# Designing a minibinder for a TusC homolog

Target, a protein TusC homolog from Gammaproteobacteria: MTTLAFVFNSLPHSTAKGREGLDALLATSAFTEDIKVFFVGAGVNQLRQNQHSADVLSRDYISAFKLMELYDIEDVFVCEQSMLQYQLDSEQLVIGAQVVETGEIAKQLSLCHKVLTF

Starting minibinder, 64 residues: GPSPEERRIRAALRRQYDFLLRYAAPYRDEIRPYIERYRELARTDPEAALELFVDIILETQALR

The two are predicted to dock like this:
Amino acid sequence: MTTLAFVFNSLPHSTAKGREGLDALLATSAFTEDIKVFFVGAGVNQLRQNQHSADVLSRDYISAFKLMELYDIEDVFVCEQSMLQYQLDSEQLVIGAQVVETGEIAKQLSLCHKVLTF
Amino acid sequence: GPSPEERRIRAALRRQYDFLLRYAAPYRDEIRPYIERYRELARTDPEAALELFVDIILETQALR
């Protein structure tokens, strides 16, 4: 059984990567439930709600991470250290996610057979 | 007619194929044979198709 990791580590303003990653993730989710999603480094900003942006594309794509709940993608991890770095708390995330320490991120990644980074 | 589950799987296969076409577009000459193989595998071996889907994304990232 292949467990896939989708790692989001880029800023929202380089939005092609995050949007591409979300598209790949949602396209895959109908095939398998063995998916883990990780937001680390600058990537935690991809979940920051209340973005003041005239760019409709950025606004649509951030809200679209909420589709993970609709698609029953439950193994969603956000790096606690990265959230502290970027001054984010759980109330500011557009989704519910498991905020975990770096060691747990590493453990969960080690369980995955393939890793895609966006 | 096809079941709801079969419709979901067919939609997912089509969505993955469309994604690969868009994602690899700048490198279509290099990637097209693998995308064509994905299309063939998706009909007969969805698990192998999923593995290939991931590998095509990885290869495209290496080219970008």

The site has a helical part, where the target's acidic Glu20 and Asp23 lead into Ala24, Ala27, Ala30 and Phe31, and a strand part that includes Leu4 and Lys114 through Phe118. The binder meets the first mainly with helix 1 and the second mainly with helix 3.

Nothing here is measured in a lab: the structures are computed, and each effect is judged by a predicted interface score. Every step alters the running best, initially the starting design.

## L58D+R64S

What follows from an aspartate in helix 3 and a serine at the binder's tail?

Prediction: Modelled binding is about the same. Leu58 rests against the target's Leu116, whereas Asp58 only grazes Val115 and Leu116. Ser64 gives up arginine's salt bridge to the target's Glu20. Neither original contact seems essential here, and the starting design remains the running best.

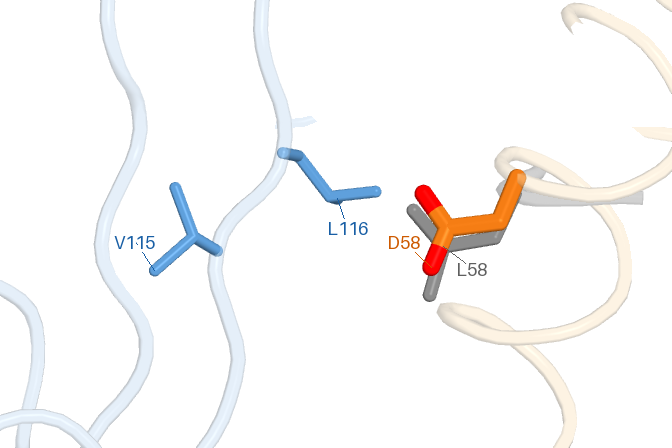
L58D beside the target's Val115 and Leu116, with the old side chain gray, the new one orange and target residues blue. Throughout, dashed lines are the polar contacts of just the one model drawn; the description keeps to bonds found in a majority of the models.

## L50N

How does a polar asparagine compare with this leucine in helix 3?

Prediction: The change is predicted to boost binding. Leu50 lies against the target's Leu4 and Thr32, while Asn50 meets Phe31 and hydrogen bonds to Thr32. A neutral amide may suit the threonine's polar groups better than a hydrocarbon does, although several neighbouring contacts also shift. L50N is carried forward.

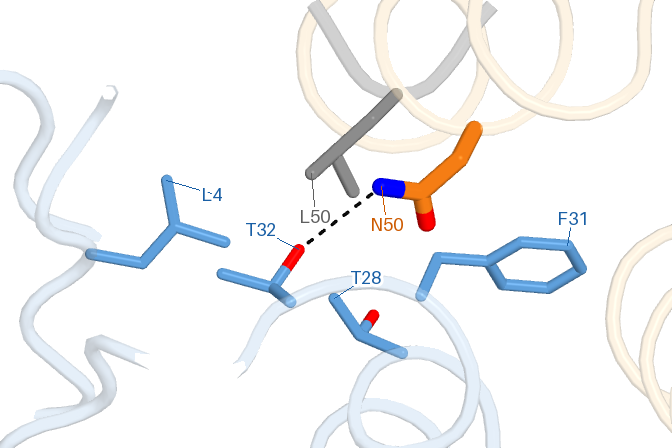
L50N with the target's Leu4, Thr28, Phe31 and Thr32.

## R15A

What happens when an arginine in helix 1 is cut back to alanine?

Prediction: The modelled interaction gets stronger. Arg15 leans on the target's Ala27, which Ala15 hardly reaches, and the binder's Gln16 also loses its contacts with Ala27. These losses do not explain the gain, though a long, charged side chain may be awkward to accommodate here. R15A joins the running best.

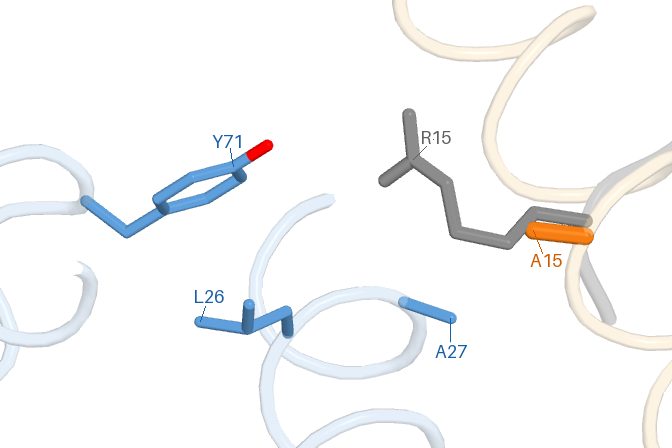
R15A with the target's Leu26, Ala27 and Tyr71.

## Q16H

How does histidine fare in place of the next residue, a glutamine?

Prediction: It is inferior by the score. Gln16 touches the target's Phe31 in the running best. His16 keeps that contact, adds packing against Ala27 and hydrogen bonds to its backbone, but the binder's Ile9 loses the target's Ala30. Fitting the ring may disturb how helix 1 sits. Gln16 stays.

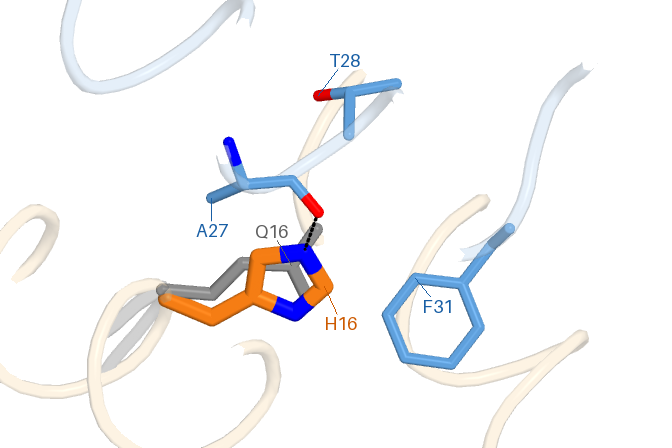
Q16H with the target's Ala27, Thr28 and Phe31.

## L63R

What does a positive charge at the end of helix 3 do?

Prediction: The modelled interaction holds steady. Neither Leu63 nor Arg63 makes lasting contact with the target, which probably explains why the chemistry matters little. The change is not kept.

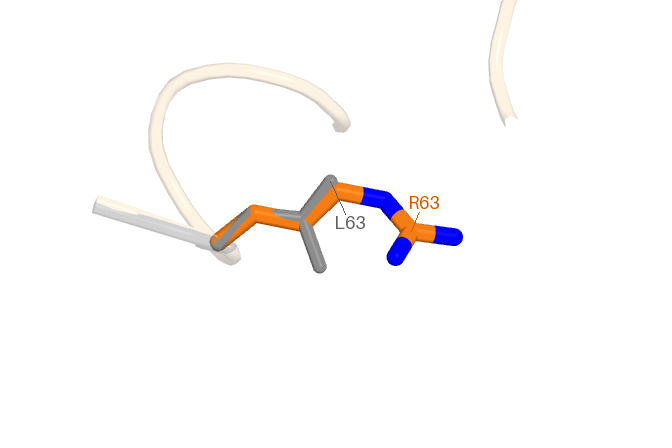
L63R, with no target residue near enough to be drawn.

## A15Y+D55Q

What comes of pairing a tyrosine in helix 1 with a glutamine in helix 3?

Prediction: The pair is predicted to diminish binding greatly. Where Ala15 only brushes the target's Ala27, Tyr15 presses against Ala27 and Asp23 and hydrogen bonds to the latter. Meanwhile, Asp55's salt bridge with the target's Lys114 gives way to a faint touch from Gln55. Bulk at position 15, the lost charge pair or both could be responsible. Neither change is kept.

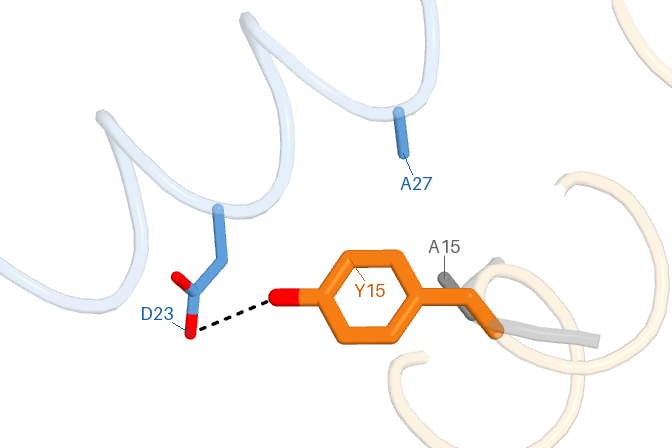
A15Y with the target's Asp23 and Ala27.

## R22W

How does the design respond when tryptophan replaces this helix 1 arginine?

Prediction: The modelled interaction gets much weaker. Arg22 forms a salt bridge with the target's Asp23, whereas Trp22 lies against Glu20. A bulky, largely nonpolar ring is plausibly a poor neighbour for these acidic groups, which favor water or polar partners. Arg22 is retained.

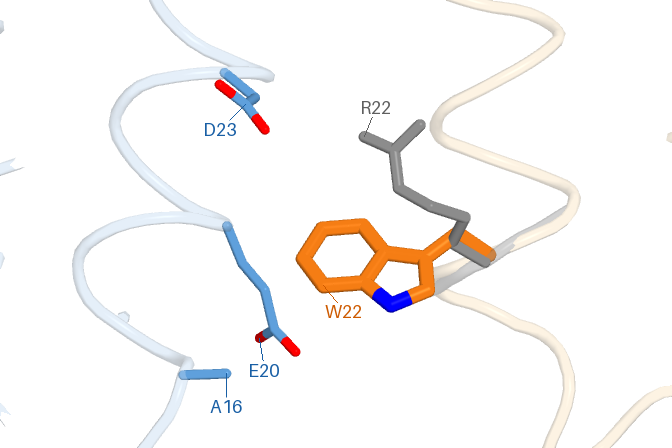
R22W with the target's Ala16, Glu20 and Asp23.

## F19H

What if a phenylalanine in helix 1 becomes the smaller, more polar histidine?

Prediction: Binding is predicted to diminish. Phe19 spreads across the target's Glu20, Asp23 and Ala24. His19 keeps Glu20 and Ala24 and hydrogen bonds to the Glu20 backbone, but loses Asp23. The binder's Arg64 also comes near the target's like-charged Lys17. Nonpolar packing at position 19 may be worth more than the new hydrogen bond. Phe19 stays.

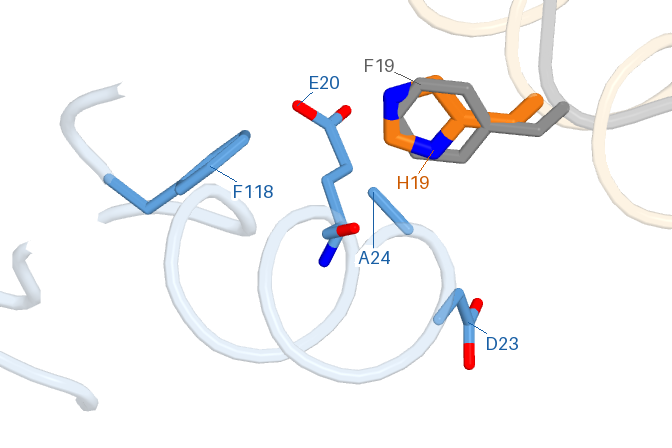
F19H with the target's Glu20, Asp23, Ala24 and Phe118.

## R22K

How does lysine compare with arginine at position 22 of helix 1?

Prediction: The two are about level by the score. Lys22 keeps the positive charge but has no persistent target contact, so the salt bridge to the target's Asp23 appears dispensable. Tryptophan's penalty therefore more likely reflects its bulk or lack of charge than the loss of that particular bond. The running best keeps Arg22.

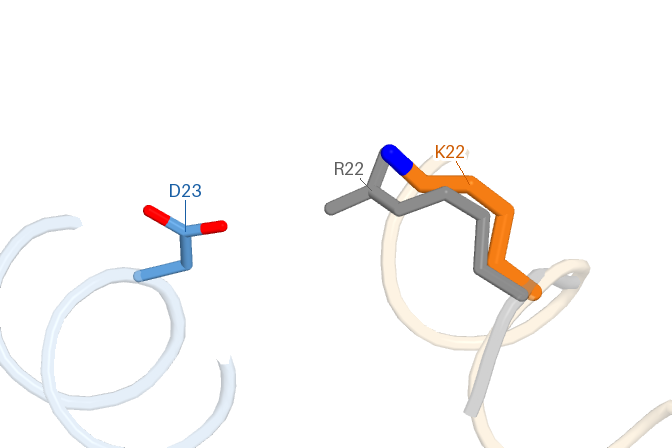
R22K with the target's Asp23.

## I9V

What is the effect of trimming an isoleucine early in helix 1 by one carbon?

Prediction: Expected binding is essentially unchanged. Ile9 reaches the target's Ala30 and Phe31, and Val9 reaches only Phe31. A smaller branched, nonpolar side chain seems sufficient, but offers no advantage, so Ile9 remains.

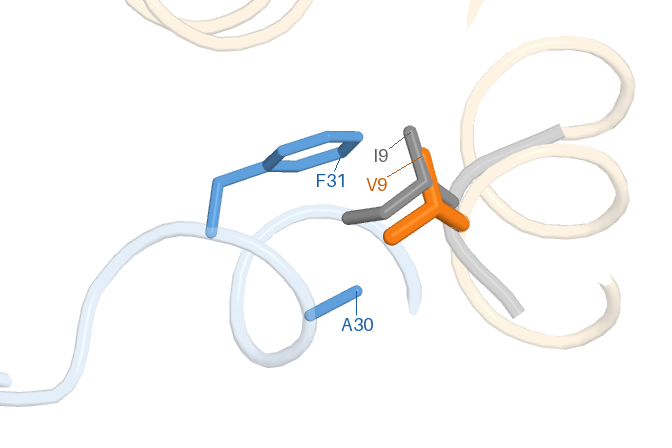
I9V with the target's Ala30 and Phe31.

## I57Y

What happens when an isoleucine in helix 3 becomes tyrosine?

Prediction: The variant is far inferior by the score. Ile57 sits against the target's Leu116. Tyr57 keeps that contact, adds Phe118 and hydrogen bonds to the Thr117 backbone. Over in helix 1, however, the binder's Tyr23 loses the target's Glu20 and Phe118, and the binder's Phe19 loses Asp23. The larger ring seems to gain its contacts by displacing existing packing, and it is not kept.

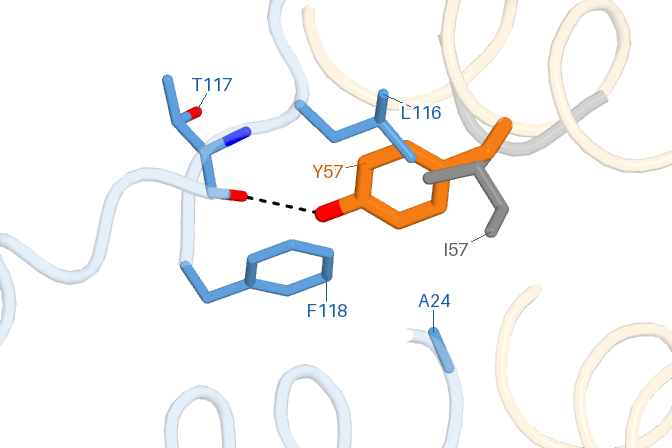
I57Y with the target's Ala24, Leu116, Thr117 and Phe118.

## F19M+E47H

How do a methionine in helix 1 and a histidine early in helix 3 fare together?

Prediction: They leave the modelled interaction about where it was. Met19 holds the target's Glu20 and Ala24 but lacks phenylalanine's contact with Asp23. His47 reaches the target's Phe31, whereas Glu47 has no stable partner there. Since Met19 and His19 both lose Asp23, polarity may better explain the histidine result, although the two changes here could offset each other. Neither is carried forward.

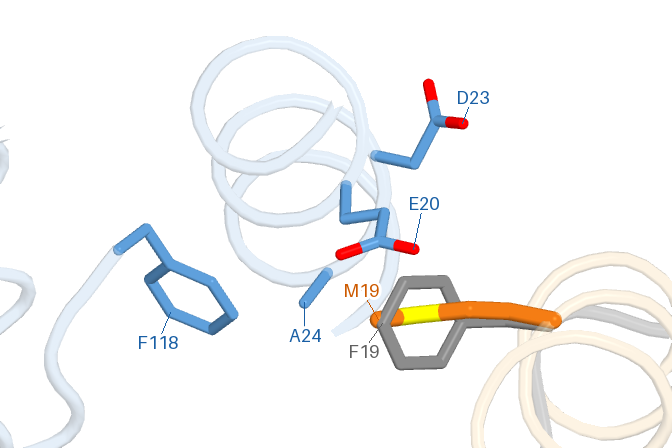
F19M with the target's Glu20, Asp23, Ala24 and Phe118.

## L13W

What does exchanging a helix 1 leucine for tryptophan do?

Prediction: It is predicted to diminish binding sharply. Both side chains contact the target's Phe31. Elsewhere, the binder's Ile9 loses the target's Ala30 and the binder's Gln16 gains Ala27. These modest shifts do not account for so large a drop, though the space beside Phe31 may be too tight for tryptophan. Leu13 stays.

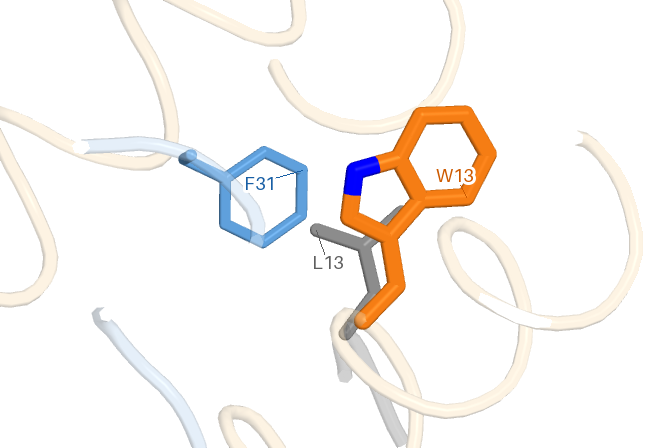
L13W with the target's Phe31.

## N50D

How does aspartate compare with the similarly shaped asparagine in helix 3?

Prediction: The modelled interaction gets far weaker. Asn50 touches the target's Phe31 and hydrogen bonds to Thr32, but with Asp50 the binder cannot be placed reliably, so there are no new contacts to compare. Burying a negative charge may be costly, and aspartate also lacks the amide's hydrogen bond donor. Asn50 is retained.

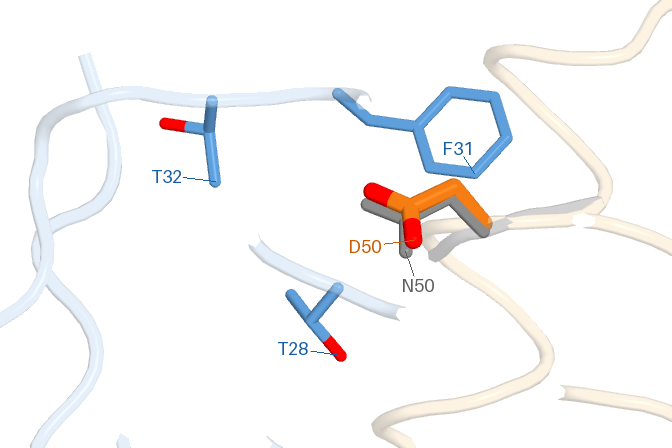
N50D with the target's Thr28, Phe31 and Thr32.

## E47F+V54I

What results from placing both phenylalanine and isoleucine in helix 3?

Prediction: The pair is superior by the score. Phe47 settles against the target's Phe31, a contact Glu47 does not make. Ile54 meets the target's Leu4 and Leu116, as valine does, but with an extra carbon. The binder's Ala12 also gains contact with the target's Ala27. Fuller nonpolar packing at either position could explain the gain, and both changes enter the running best.

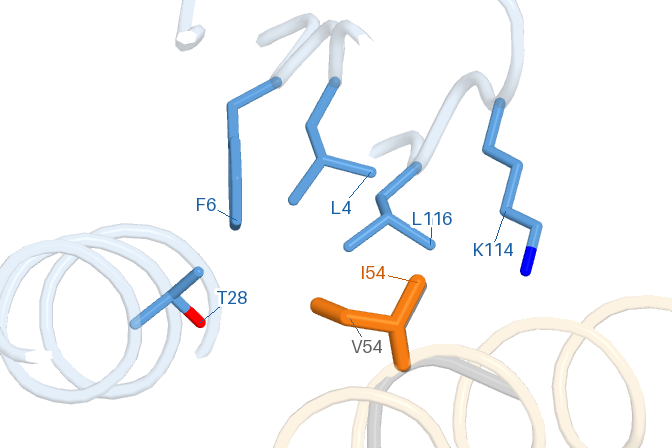
V54I with the target's Leu4, Phe6, Thr28, Lys114 and Leu116.

## I54Y

What if position 54 of helix 3 grows again, to tyrosine?

Prediction: Binding is predicted to diminish greatly. Tyr54 keeps the target's Leu4 but trades Leu116 for Thr28 and Lys114. The binder's Ala12 and Leu58 also lose the target's Ala27 and Lys114, respectively. This spot seems to accommodate a compact branched side chain much better than a long ring with a polar tip. Ile54 stays.

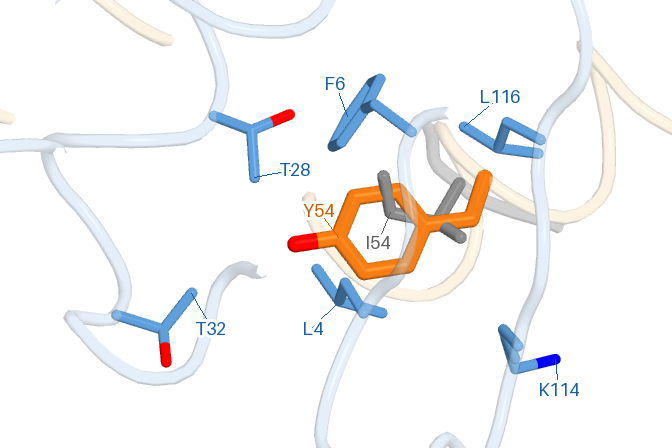
I54Y with the target's Leu4, Phe6, Thr28, Thr32, Lys114 and Leu116.

## F47H

How does histidine compare with phenylalanine early in helix 3?

Prediction: There is little to separate them by the score. Both rings lie against the target's Phe31, so phenylalanine itself is apparently not required. This hints that Ile54 contributes to the gain from E47F+V54I, but V54I is never tested with Glu47, so the credit remains unsettled. The running best keeps Phe47.

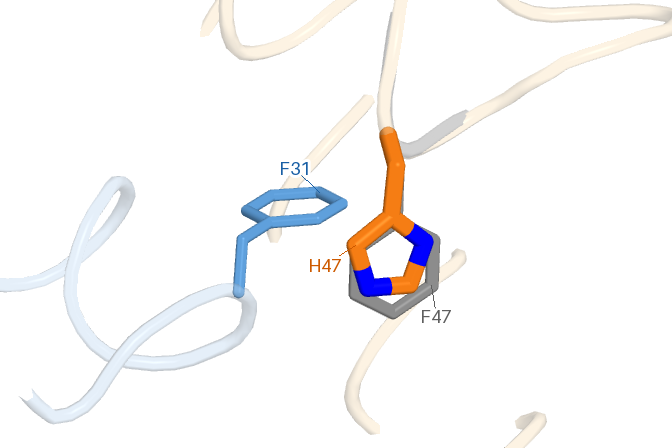
F47H with the target's Phe31.

## E51T

What happens when a glutamate in helix 3 becomes a short, uncharged threonine?

Prediction: Computed binding scarcely moves. Glu51 only skims the target's Thr2 and Lys114, and Thr51 skims Lys114 alone. The position appears too peripheral for its charge to count for much, and the change is not kept.

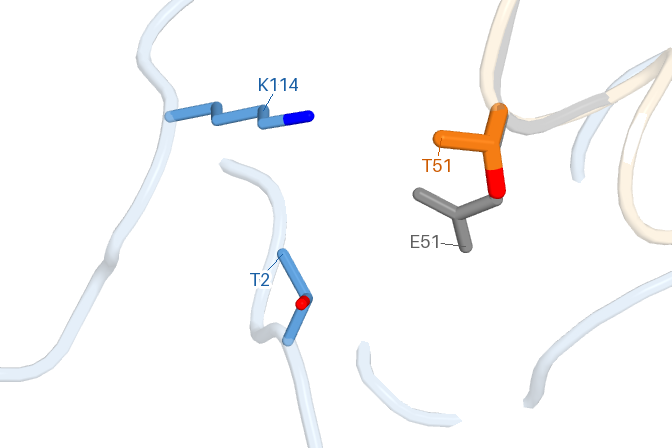
E51T with the target's Thr2 and Lys114.

## The final design: R15A+E47F+L50N+V54I

The overall best design: GPSPEERRIRAALRAQYDFLLRYAAPYRDEIRPYIERYRELARTDPFAANELFIDIILETQALR

With these four changes, it is far superior to the starting design by the score, and its interface is predicted with confidence.

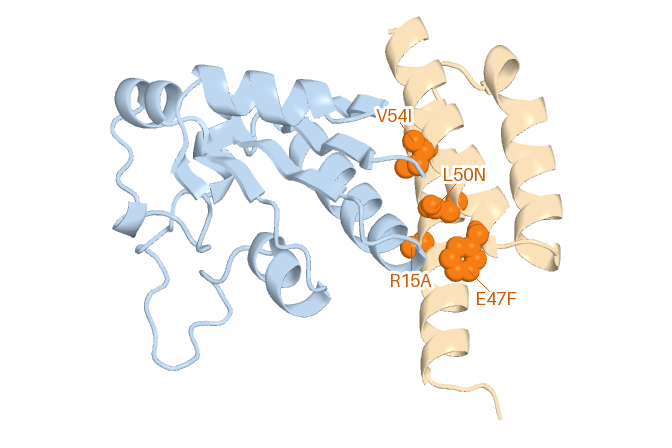
The whole final complex, with the target pale blue, the binder pale orange and the side chains that differ from the start as orange spheres.

## What this target wants from a binder

The predictions favor closely fitted, mostly nonpolar packing. The binder's Ile9, Ala12, Leu13, Phe47 and Asn50 gather around the target's Phe31, with valine tolerated at position 9 and histidine at 47. Position 50 does best with a neutral amide, although its hydrogen bond to the target's Thr32 is not a steady feature of the final model. Against the target's Leu4 and Leu116, the favored arrangement has compact branched side chains at binder positions 54 and 57.

Along the target's helical surface, the predictions favor alanine at binder position 15, glutamine over histidine at 16, and a nonpolar side chain at 19, either phenylalanine or possibly methionine. Arginine and lysine both serve at 22, near the acidic patch. The final model also keeps the binder's Tyr23 against the target's Glu20 and Phe118, Gln61 bonded to the target's Thr117 backbone, and Asp55 paired with the target's Lys114, though none of these is tested alone.

The changes to avoid are tryptophan at binder positions 13 and 22, tyrosine at 54 and 57, aspartate at 50, histidine at 16 and 19, and the combination A15Y+D55Q. Several of these add hydrogen bonds yet weaken predicted binding, so the predictions favor side chains that fit the available space and leave neighbouring packing intact.